# Editing a minibinder against a halobacterial polyketide cyclase family protein

The starting design is an 82-residue minibinder with three helices, and the prediction cannot settle on where it sits on its target. That target is a Halobacteria protein of the polyketide cyclase / dehydrase and lipid transport family.

Target sequence: MEVAESAVIDAPRAAVVAVVDDPQTQVRVTPALTGIADVRPKPDGGRRMVYGYGVFGLVFTGVLETTTYDPPDRIVFEMTGDLAGEIRWTFESVADGQTRFTYAARYDLSQFPLGGLFRPVVRWFNRRELRRAVENTRRLAETDHETTASGDRVGPHPT

Starting design: LHFRFFKFKNAEELRQFFRYFKKHFKPLIKSSSLSADDLAIVNFSFNVLQSAEEDDDFSDDEDDIEAMQAAFEAIIKILDKR

In silico complex, binder last:
Amino acid sequence: MEVAESAVIDAPRAAVVAVVDDPQTQVRVTPALTGIADVRPKPDGGRRMVYGYGVFGLVFTGVLETTTYDPPDRIVFEMTGDLAGEIRWTFESVADGQTRFTYAARYDLSQFPLGGLFRPVVRWFNRRELRRAVENTRRLAETDHETTASGDRVGPHPT
Amino acid sequence: LHFRFFKFKNAEELRQFFRYFKKHFKPLIKSSSLSADDLAIVNFSFNVLQSAEEDDDFSDDEDDIEAMQAAFEAIIKILDKR
């Protein structure tokens, strides 16, 4: 089963990458992701880390490992442990200063005895979670980019 | 343990039915000897249905209604094994 959600973000690819390529920020933008631990860098710039994923009181844990680290174009993870699948982020420049960010996930549903009958439920939940994650990423990237672009403005009005 | 299956045509039918179903659901789960896998499916499906009831933005979209229908049928199928 594979799902994907996209948003056009008013920020260049580097700014969008900077938001999602930070485990702490990754937890902030992904509602079901309860935590990231034991982050170990890989020689290529990716990482291996332990994830916690909480859904309606159910907790799933395992390992996320970067399998493709090619910013600002794409970043791909393999997910193992309680969940099995692939996470893919892609960043496409669609205009000057605008990025199409796509968050895609593919899950192996063999862990569910009713897999075929249960697929619409899991697909709906995953689409909803991915939509929230791309929208959170959009808001954070656009806020951070606006703040940097306006960085010479005086903060609180001293006058 | 016999529940009538409904084919939901819209979000309003789903909300009306789920409110009555919810009242009886938790006692049935506590009285059942479900495997860990069956319990996980039941709890996940119940929470999907509950979030649809509570979500003001839940639409009459055919795919959303199909997902809610599947969640309800998954619960009933597991409970009817008892």
């Amino acid at each position: 089963m594979e799902v994907a959600e996209s948003a056009v973000i008013d920020a260049p690819r580097a700014a969008v990458v900077a938001v999602v390529d930070d485990p702490q920020t990754q937890v902030r933008v992904t509602p079901a992701l309860t935590g990231i631990a034991d982050v170990r860098p890989k020689p290529d710039g990716g990482r291996r880390m332990v994830y916690g994923y909480g859904v309606f009181g159910l907790v799933f844990t395992g390992v996320l490992e970067t399998t493709t680290y090619d910013p600002p174009d794409r970043i791909v993870f393999e997910m193992t442990g309680d969940l099995a699948g692939e996470i893919r982020w892609t960043f496409e420049s669609v205009a000057d200063g605008q990025t199409r960010f796509t968050y895609a996930a593919r899950y192996d549903l063999s862990q569910f005895p009713l897999g075929g009958l249960f697929r619409p439920v899991v697909r709906w939940f995953n689409r909803r979670e991915l939509r929230r994650a791309v929208e959170n990423t959009r808001r954070l990237a656009e806020t951070d980019h606006e703040t940097t672009a306006s960085g010479d403005r005086v903060g609180p009005h001293p006058t | 343990l016999h529940f009538r299956f409904f084919k939901f045509k819209n979000a309003e039918e789903l909300r009306q039915f789920f409110r009555y179903f919810k009242k009886h659901f938790k006692p049935l789960i506590k009285s059942s000897s479900l495997s860990a896998d069956d319990l996980a499916i039941v709890n996940f499906s119940f929470n999907v249905l509950q979030s649809a009831e509570e979500d003001d933005d839940f639409s009459d979209d055919e795919d959303d209604i199909e997902a809610m229908q599947a969640a309800f049928e998954a619960i009933i199928k597991i409970l009817d094994k008892r």

Every structure and binding effect here is computed, not measured. Each variant is built on the best design so far, the incumbent, and compared with it. Edits are always to the binder, and target residues are marked as such.

## 1. A52->M

Problem: Does A52->M, in helix 2, reduce the binder's affinity for the target?

Solution: No, it raises the predicted affinity, and this variant becomes the incumbent. The binder now has a definite placement, with M52 against target W124. Methionine's long, flexible, nonpolar side chain probably reaches a tryptophan surface that alanine cannot.

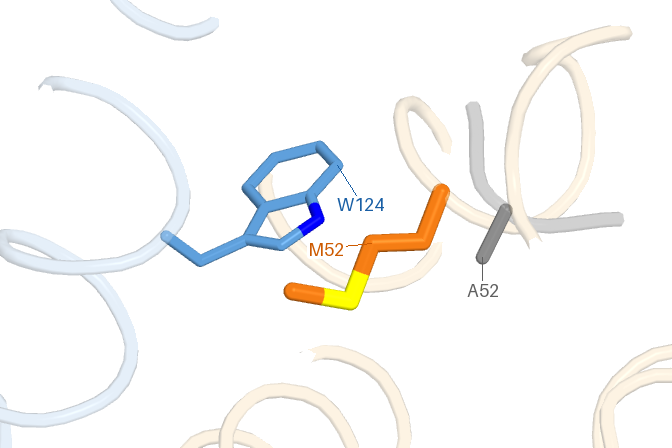
A52->M beside target W124, with the old side chain gray, the new one orange and target residues blue. The close-ups each come from a single predicted structure, whose polar contacts are dashed; some don't hold up in repeat predictions, and the text doesn't count them.

## 2. A67->V

Problem: The budget only covers variants that improve binding. Does A67->V, in helix 3, qualify?

Solution: It doesn't; predicted binding goes down. A67 nestles against target P120 and W124, and with valine the placement becomes uncertain. The space may fit little more than a methyl group, and branched valine also suits a helix less well.

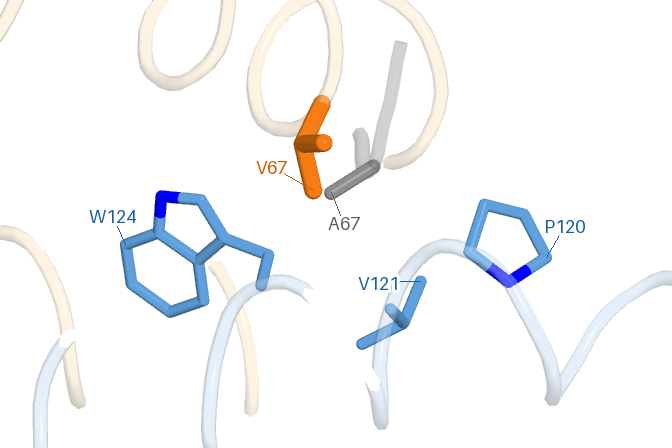
A67->V with target P120, V121 and W124.

## 3. D57->V, A67->V, A71->I

Problem: Could D57->V in the loop after helix 2, with A67->V and A71->I in helix 3, boost binding?

Solution: No, predicted binding falls sharply, and no reliable pose remains. In the incumbent, D57 only grazes target R128, and A71 grazes target V121. Valine at 67 is already unfavorable alone, so the further drop suggests a cost from the lost charge at 57, the added bulk at 71, or both.

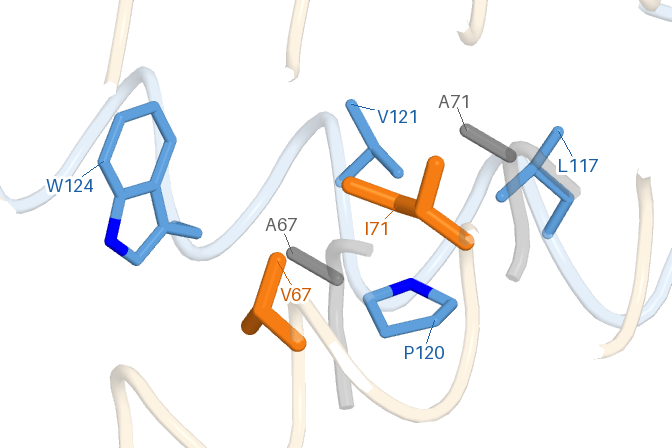
A67->V and A71->I with target L117, P120, V121 and W124.

## 4. V48->G, D55->N, D63->E

Problem: What do V48->G in helix 2, D55->N in the loop and D63->E in helix 3 do to binding?

Solution: Predicted binding becomes weaker, and the pose is unresolved. V48 rests on target F56 and V121, while D55 and D63 form salt bridges with target R128 and R127 respectively. Glycine may loosen the helix, and asparagine gives up the charge that pairs with arginine, but neither effect is isolated.

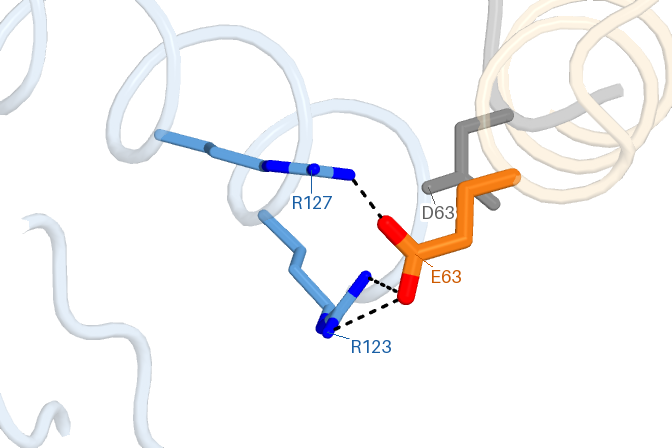
D63->E with target R123 and R127.

## 5. D63->E, A70->P, K77->S

Problem: Do D63->E, A70->P and K77->S, all in helix 3, reduce affinity?

Solution: Yes, the predicted affinity drops, and the binder has no clear placement. In the incumbent, D63 pairs with target R127, A70 lies on target P120, and K77 brushes target L117. Glutamate keeps the charge, so proline is the likelier culprit: it breaks the backbone hydrogen bonding of a helix just where this one meets the target.

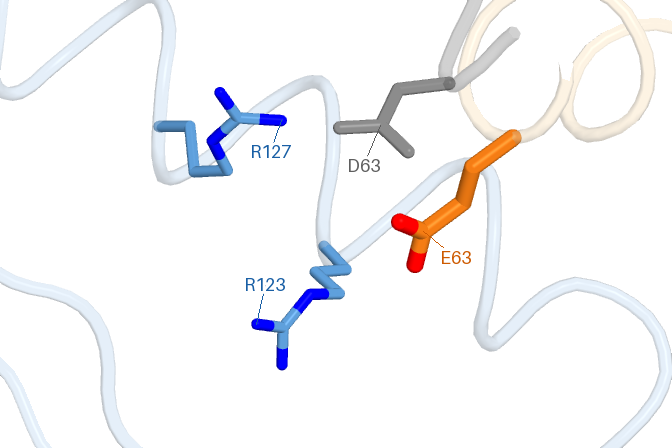
D63->E shown with target R123 and R127.

## 6. A40->K, V48->A, D63->E

Problem: Do A40->K and V48->A in helix 2, with D63->E in helix 3, earn a place in a budget reserved for improvements?

Solution: They do; predicted binding goes up a great deal, and the new incumbent carries all three. A48 keeps valine's contact with target F56 but gives up target V121, and binder F44 gains a contact with target V55. E63 preserves the salt bridge to target R127, and position 40 has no lasting contact before or after. A smaller, helix-friendly residue at 48 may let helix 2 settle better, though the credit cannot be divided.

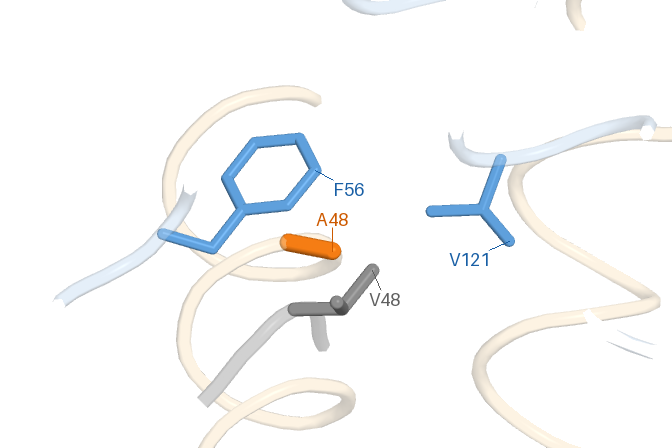
V48->A with target F56 and V121.

## 7. F58->P, E66->N, A67->H

Problem: Could F58->P in the loop, with E66->N and A67->H in helix 3, strengthen binding?

Solution: No, binding is predicted to be much weaker, with no dependable pose. F58 lies against target W124, E66 against target P120, and A67 against both. Removing the aromatic ring at 58 while enlarging 67 plausibly disturbs the fit around the tryptophan.

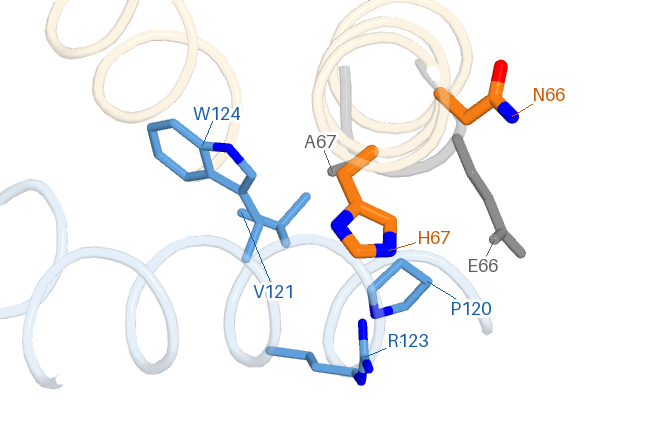
A67->H and E66->N with target P120, V121, R123 and W124.

## 8. D57->E, E66->A, A67->K

Problem: What follows from D57->E in the loop, with E66->A and A67->K in helix 3?

Solution: Predicted binding weakens greatly, and the placement is lost. D57 has no persistent contact in this incumbent, whereas E66 touches target P120 and A67 touches target P120 and W124. Lysine puts a long, charged chain in that snug spot, near the target's own arginines. Like the valine and histidine variants, this suggests that 67 needs to stay small.

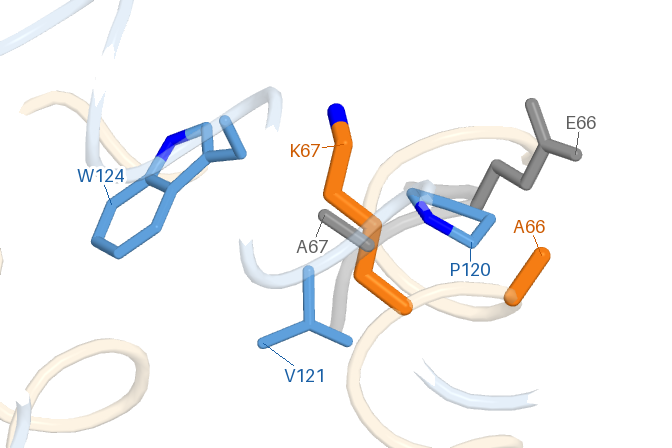
A67->K and E66->A with target P120, V121 and W124.

## 9. L1->M, S31->A, E66->D

Problem: Do L1->M at the N-terminus, S31->A in helix 1 and E66->D in helix 3 lower affinity?

Solution: No, they leave the predicted affinity about as it is, and the incumbent stays. Positions 1 and 31 make no consistent contact either way. The shorter D66 only skims target P120, which suggests that glutamate's fuller contact contributes little.

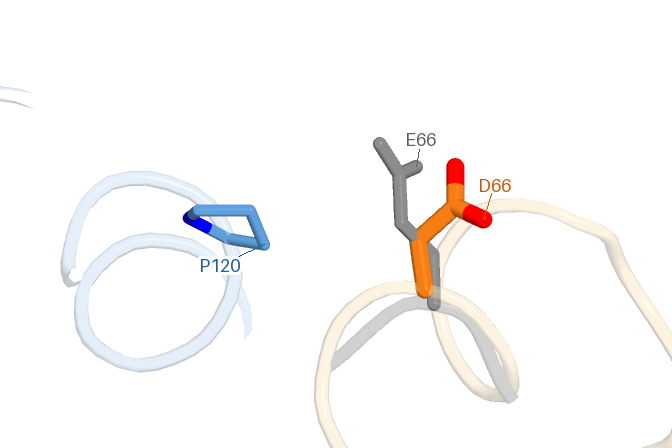
E66->D with target P120.

## 10. L14->A, S45->F, I65->L

Problem: If only improvements get funded, do L14->A in helix 1, S45->F in helix 2 and I65->L in helix 3 qualify?

Solution: They qualify; predicted binding goes up, and all three join the incumbent. S45 hardly reaches target F118, but F45 spreads across target L114, L117, F118 and V121. This nonpolar patch suits an aromatic ring, making F45 the likeliest contributor, though it is not tested alone. Positions 14 and 65 stay out of steady contact.

The surrounding interface shifts too. Binder D64 gains a hydrogen bond to target W124, E73 meets target L117, and K77 meets target L114. Meanwhile binder I41, E66 and A74 lose their packing against target L114, P120 and F118 respectively.

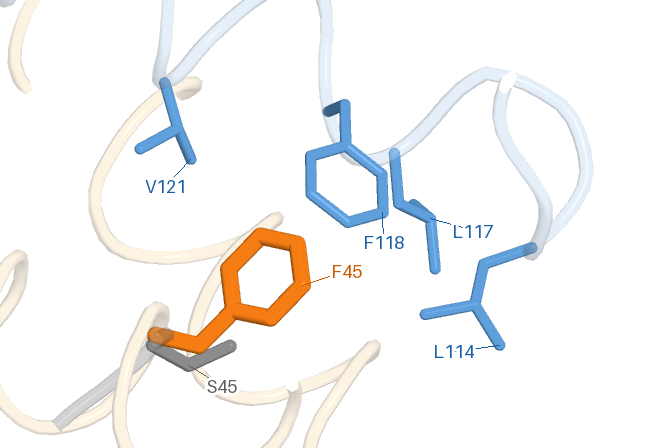
S45->F with target L114, L117, F118 and V121.

## 11. S51->N

Problem: Could S51->N, in helix 2, boost binding?

Solution: No, it causes a large predicted loss, and the pose is no longer trustworthy. S51 tucks against target F56 and W124. Asparagine's larger polar amide probably cannot fit beside those rings or find hydrogen-bonding partners there.

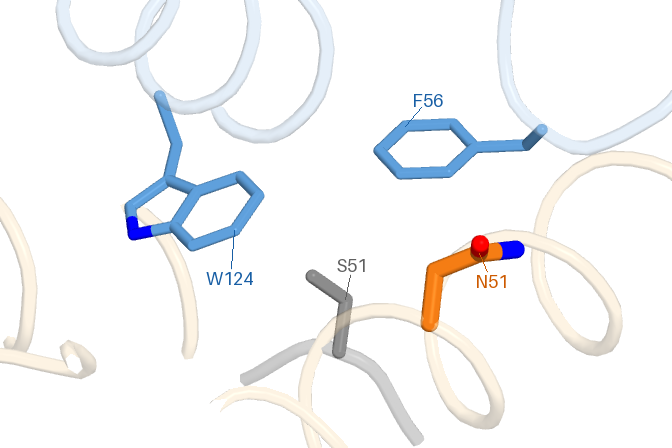
S51->N with target F56 and W124.

## 12. F44->L, D55->R, E73->K

Problem: How do F44->L in helix 2, D55->R in the loop and E73->K in helix 3 affect binding?

Solution: Predicted binding becomes far weaker, with no settled placement. F44 spans target V55, F56, L58, F118 and V121, a surface that leucine probably covers less well. D55 touches target W124 and pairs with target R128, so arginine there could turn attraction into repulsion. E73, which rests on target L117, also reverses its charge. Any of these could contribute.

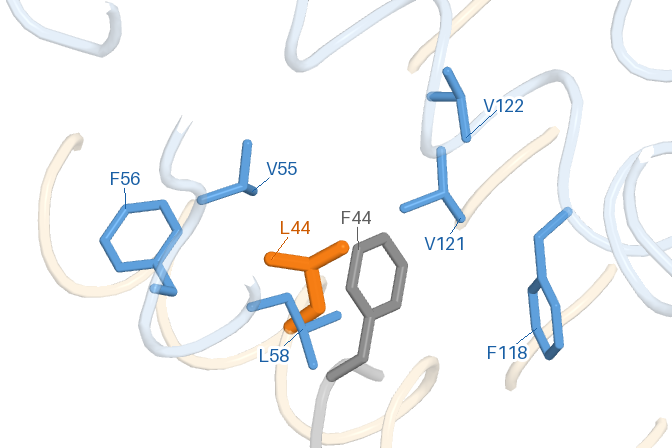
F44->L with target V55, F56, L58, F118, V121 and V122.

## 13. L1->P, E66->D, D80->N

Problem: Do L1->P at the N-terminus, with E66->D and D80->N in helix 3, reduce affinity?

Solution: No, the predicted affinity is essentially level, so the incumbent stands. Positions 1 and 80 have no stable contact, and either acid at 66 just brushes target P120. Binder E63 picks up a salt bridge to target R123 without a visible net benefit.

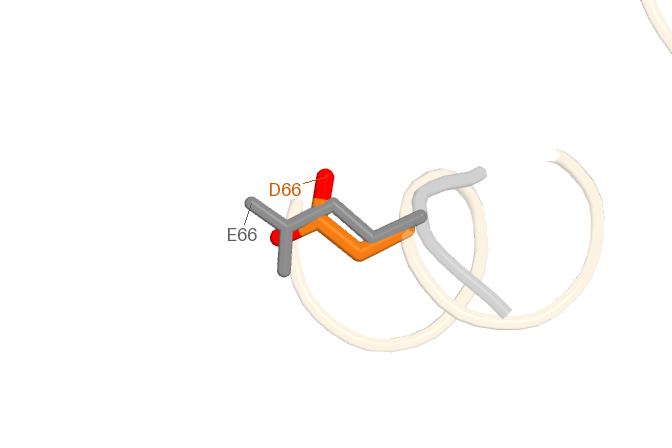
E66->D, with no target residue near enough to be drawn.

## 14. F44->N, F45->Y, K77->E

Problem: Do F44->N and F45->Y in helix 2, with K77->E in helix 3, make the cut when only gains count?

Solution: They don't; predicted binding goes down steeply. Of the broad patch under F44, asparagine retains only target L58. Y45 keeps target L114, F118 and V121 but loses L117, and E77 leaves target L114 to graze L117. Binder I41 also loses target F118, and binder N47 loses both its packing and its backbone hydrogen bond with target F56. Putting a small polar group at the center of the nonpolar interface is probably the main cost.

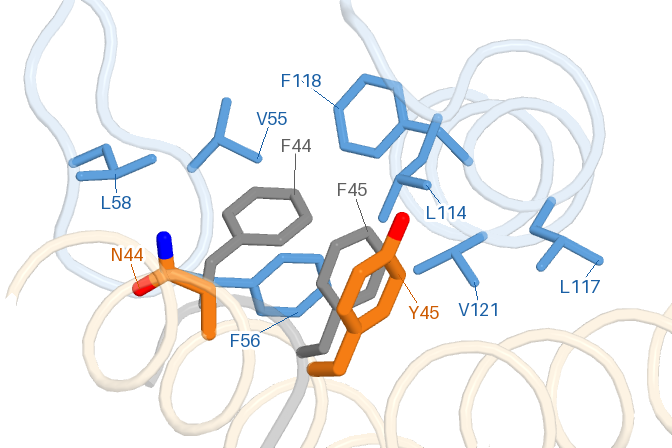
F45->Y and F44->N with target V55, F56, L58, L114, L117, F118 and V121.

## 15. D55->E, D57->S, E66->L

Problem: Could D55->E and D57->S in the loop, with E66->L in helix 3, improve binding?

Solution: No, predicted binding is much reduced. E55 keeps the salt bridge to target R128, lies along that side chain and adds a bridge to target R132, but leaves target W124. Binder F58 loses the tryptophan too, while S57 trades a glancing contact with R128 for packing on it. Position 66 still only skims target P120. The rearrangement around W124 may outweigh the added salt bridge, though the contacts do not fully explain so large a drop.

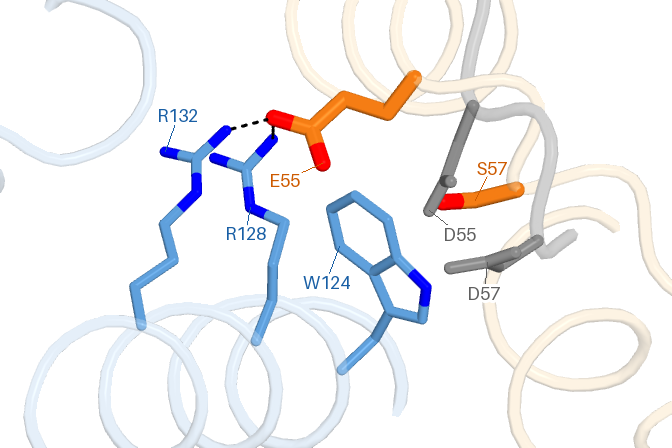
D55->E and D57->S with target W124, R128 and R132.

## The best design

Variant 10 is the best overall, carrying L14->A, A40->K, S45->F, V48->A, A52->M, D63->E and I65->L. Its modelled interface is well defined, and it is predicted to bind far better than the start.

Final design: LHFRFFKFKNAEEARQFFRYFKKHFKPLIKSSSLSADDLKIVNFFFNALQSMEEDDDFSDDEEDLEAMQAAFEAIIKILDKR

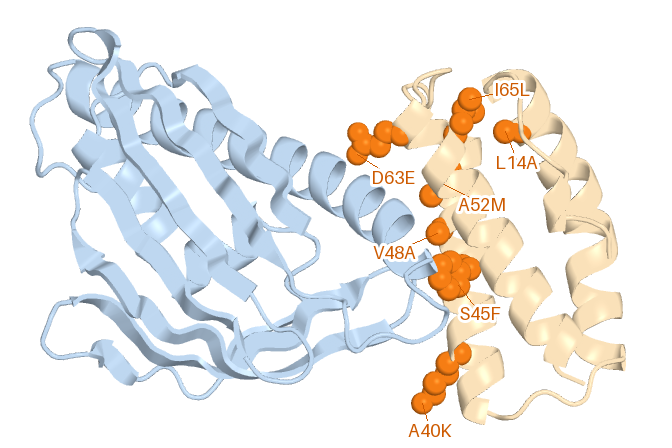
The whole final complex, with the target pale blue, the binder pale orange and side chains that differ from the start as orange spheres.

## What this target wants

The predictions favor large nonpolar side chains on helix 2. Binder F44 and F45 cover the patch formed by target V55, F56, L58, L114, L117, F118 and V121, while M52 reaches target V121 and W124. Binder N47 adds a hydrogen bond to the backbone of target F56, and I41, E73, A74, K77 and I78 line the patch's edge.

Where the chains come close, the models prefer small residues: binder A48 against target F56, S51 against target F56 and W124, and A67 and A70 against target P120. Target W124 is a hub, also touched by binder D55, F58, D64 and A67. The target's arginines suit acids, with binder D55 and D64 pairing with R128 and E63 with R127.

The predictions argue most directly against enlarging binder S51 or A67. Variants with several edits also caution against replacing F44, D55 or F58, and against glycine or proline within the contacting helices. The edits tried at binder positions 1, 31 and 80, and the swap between acids at 66, appear to matter little.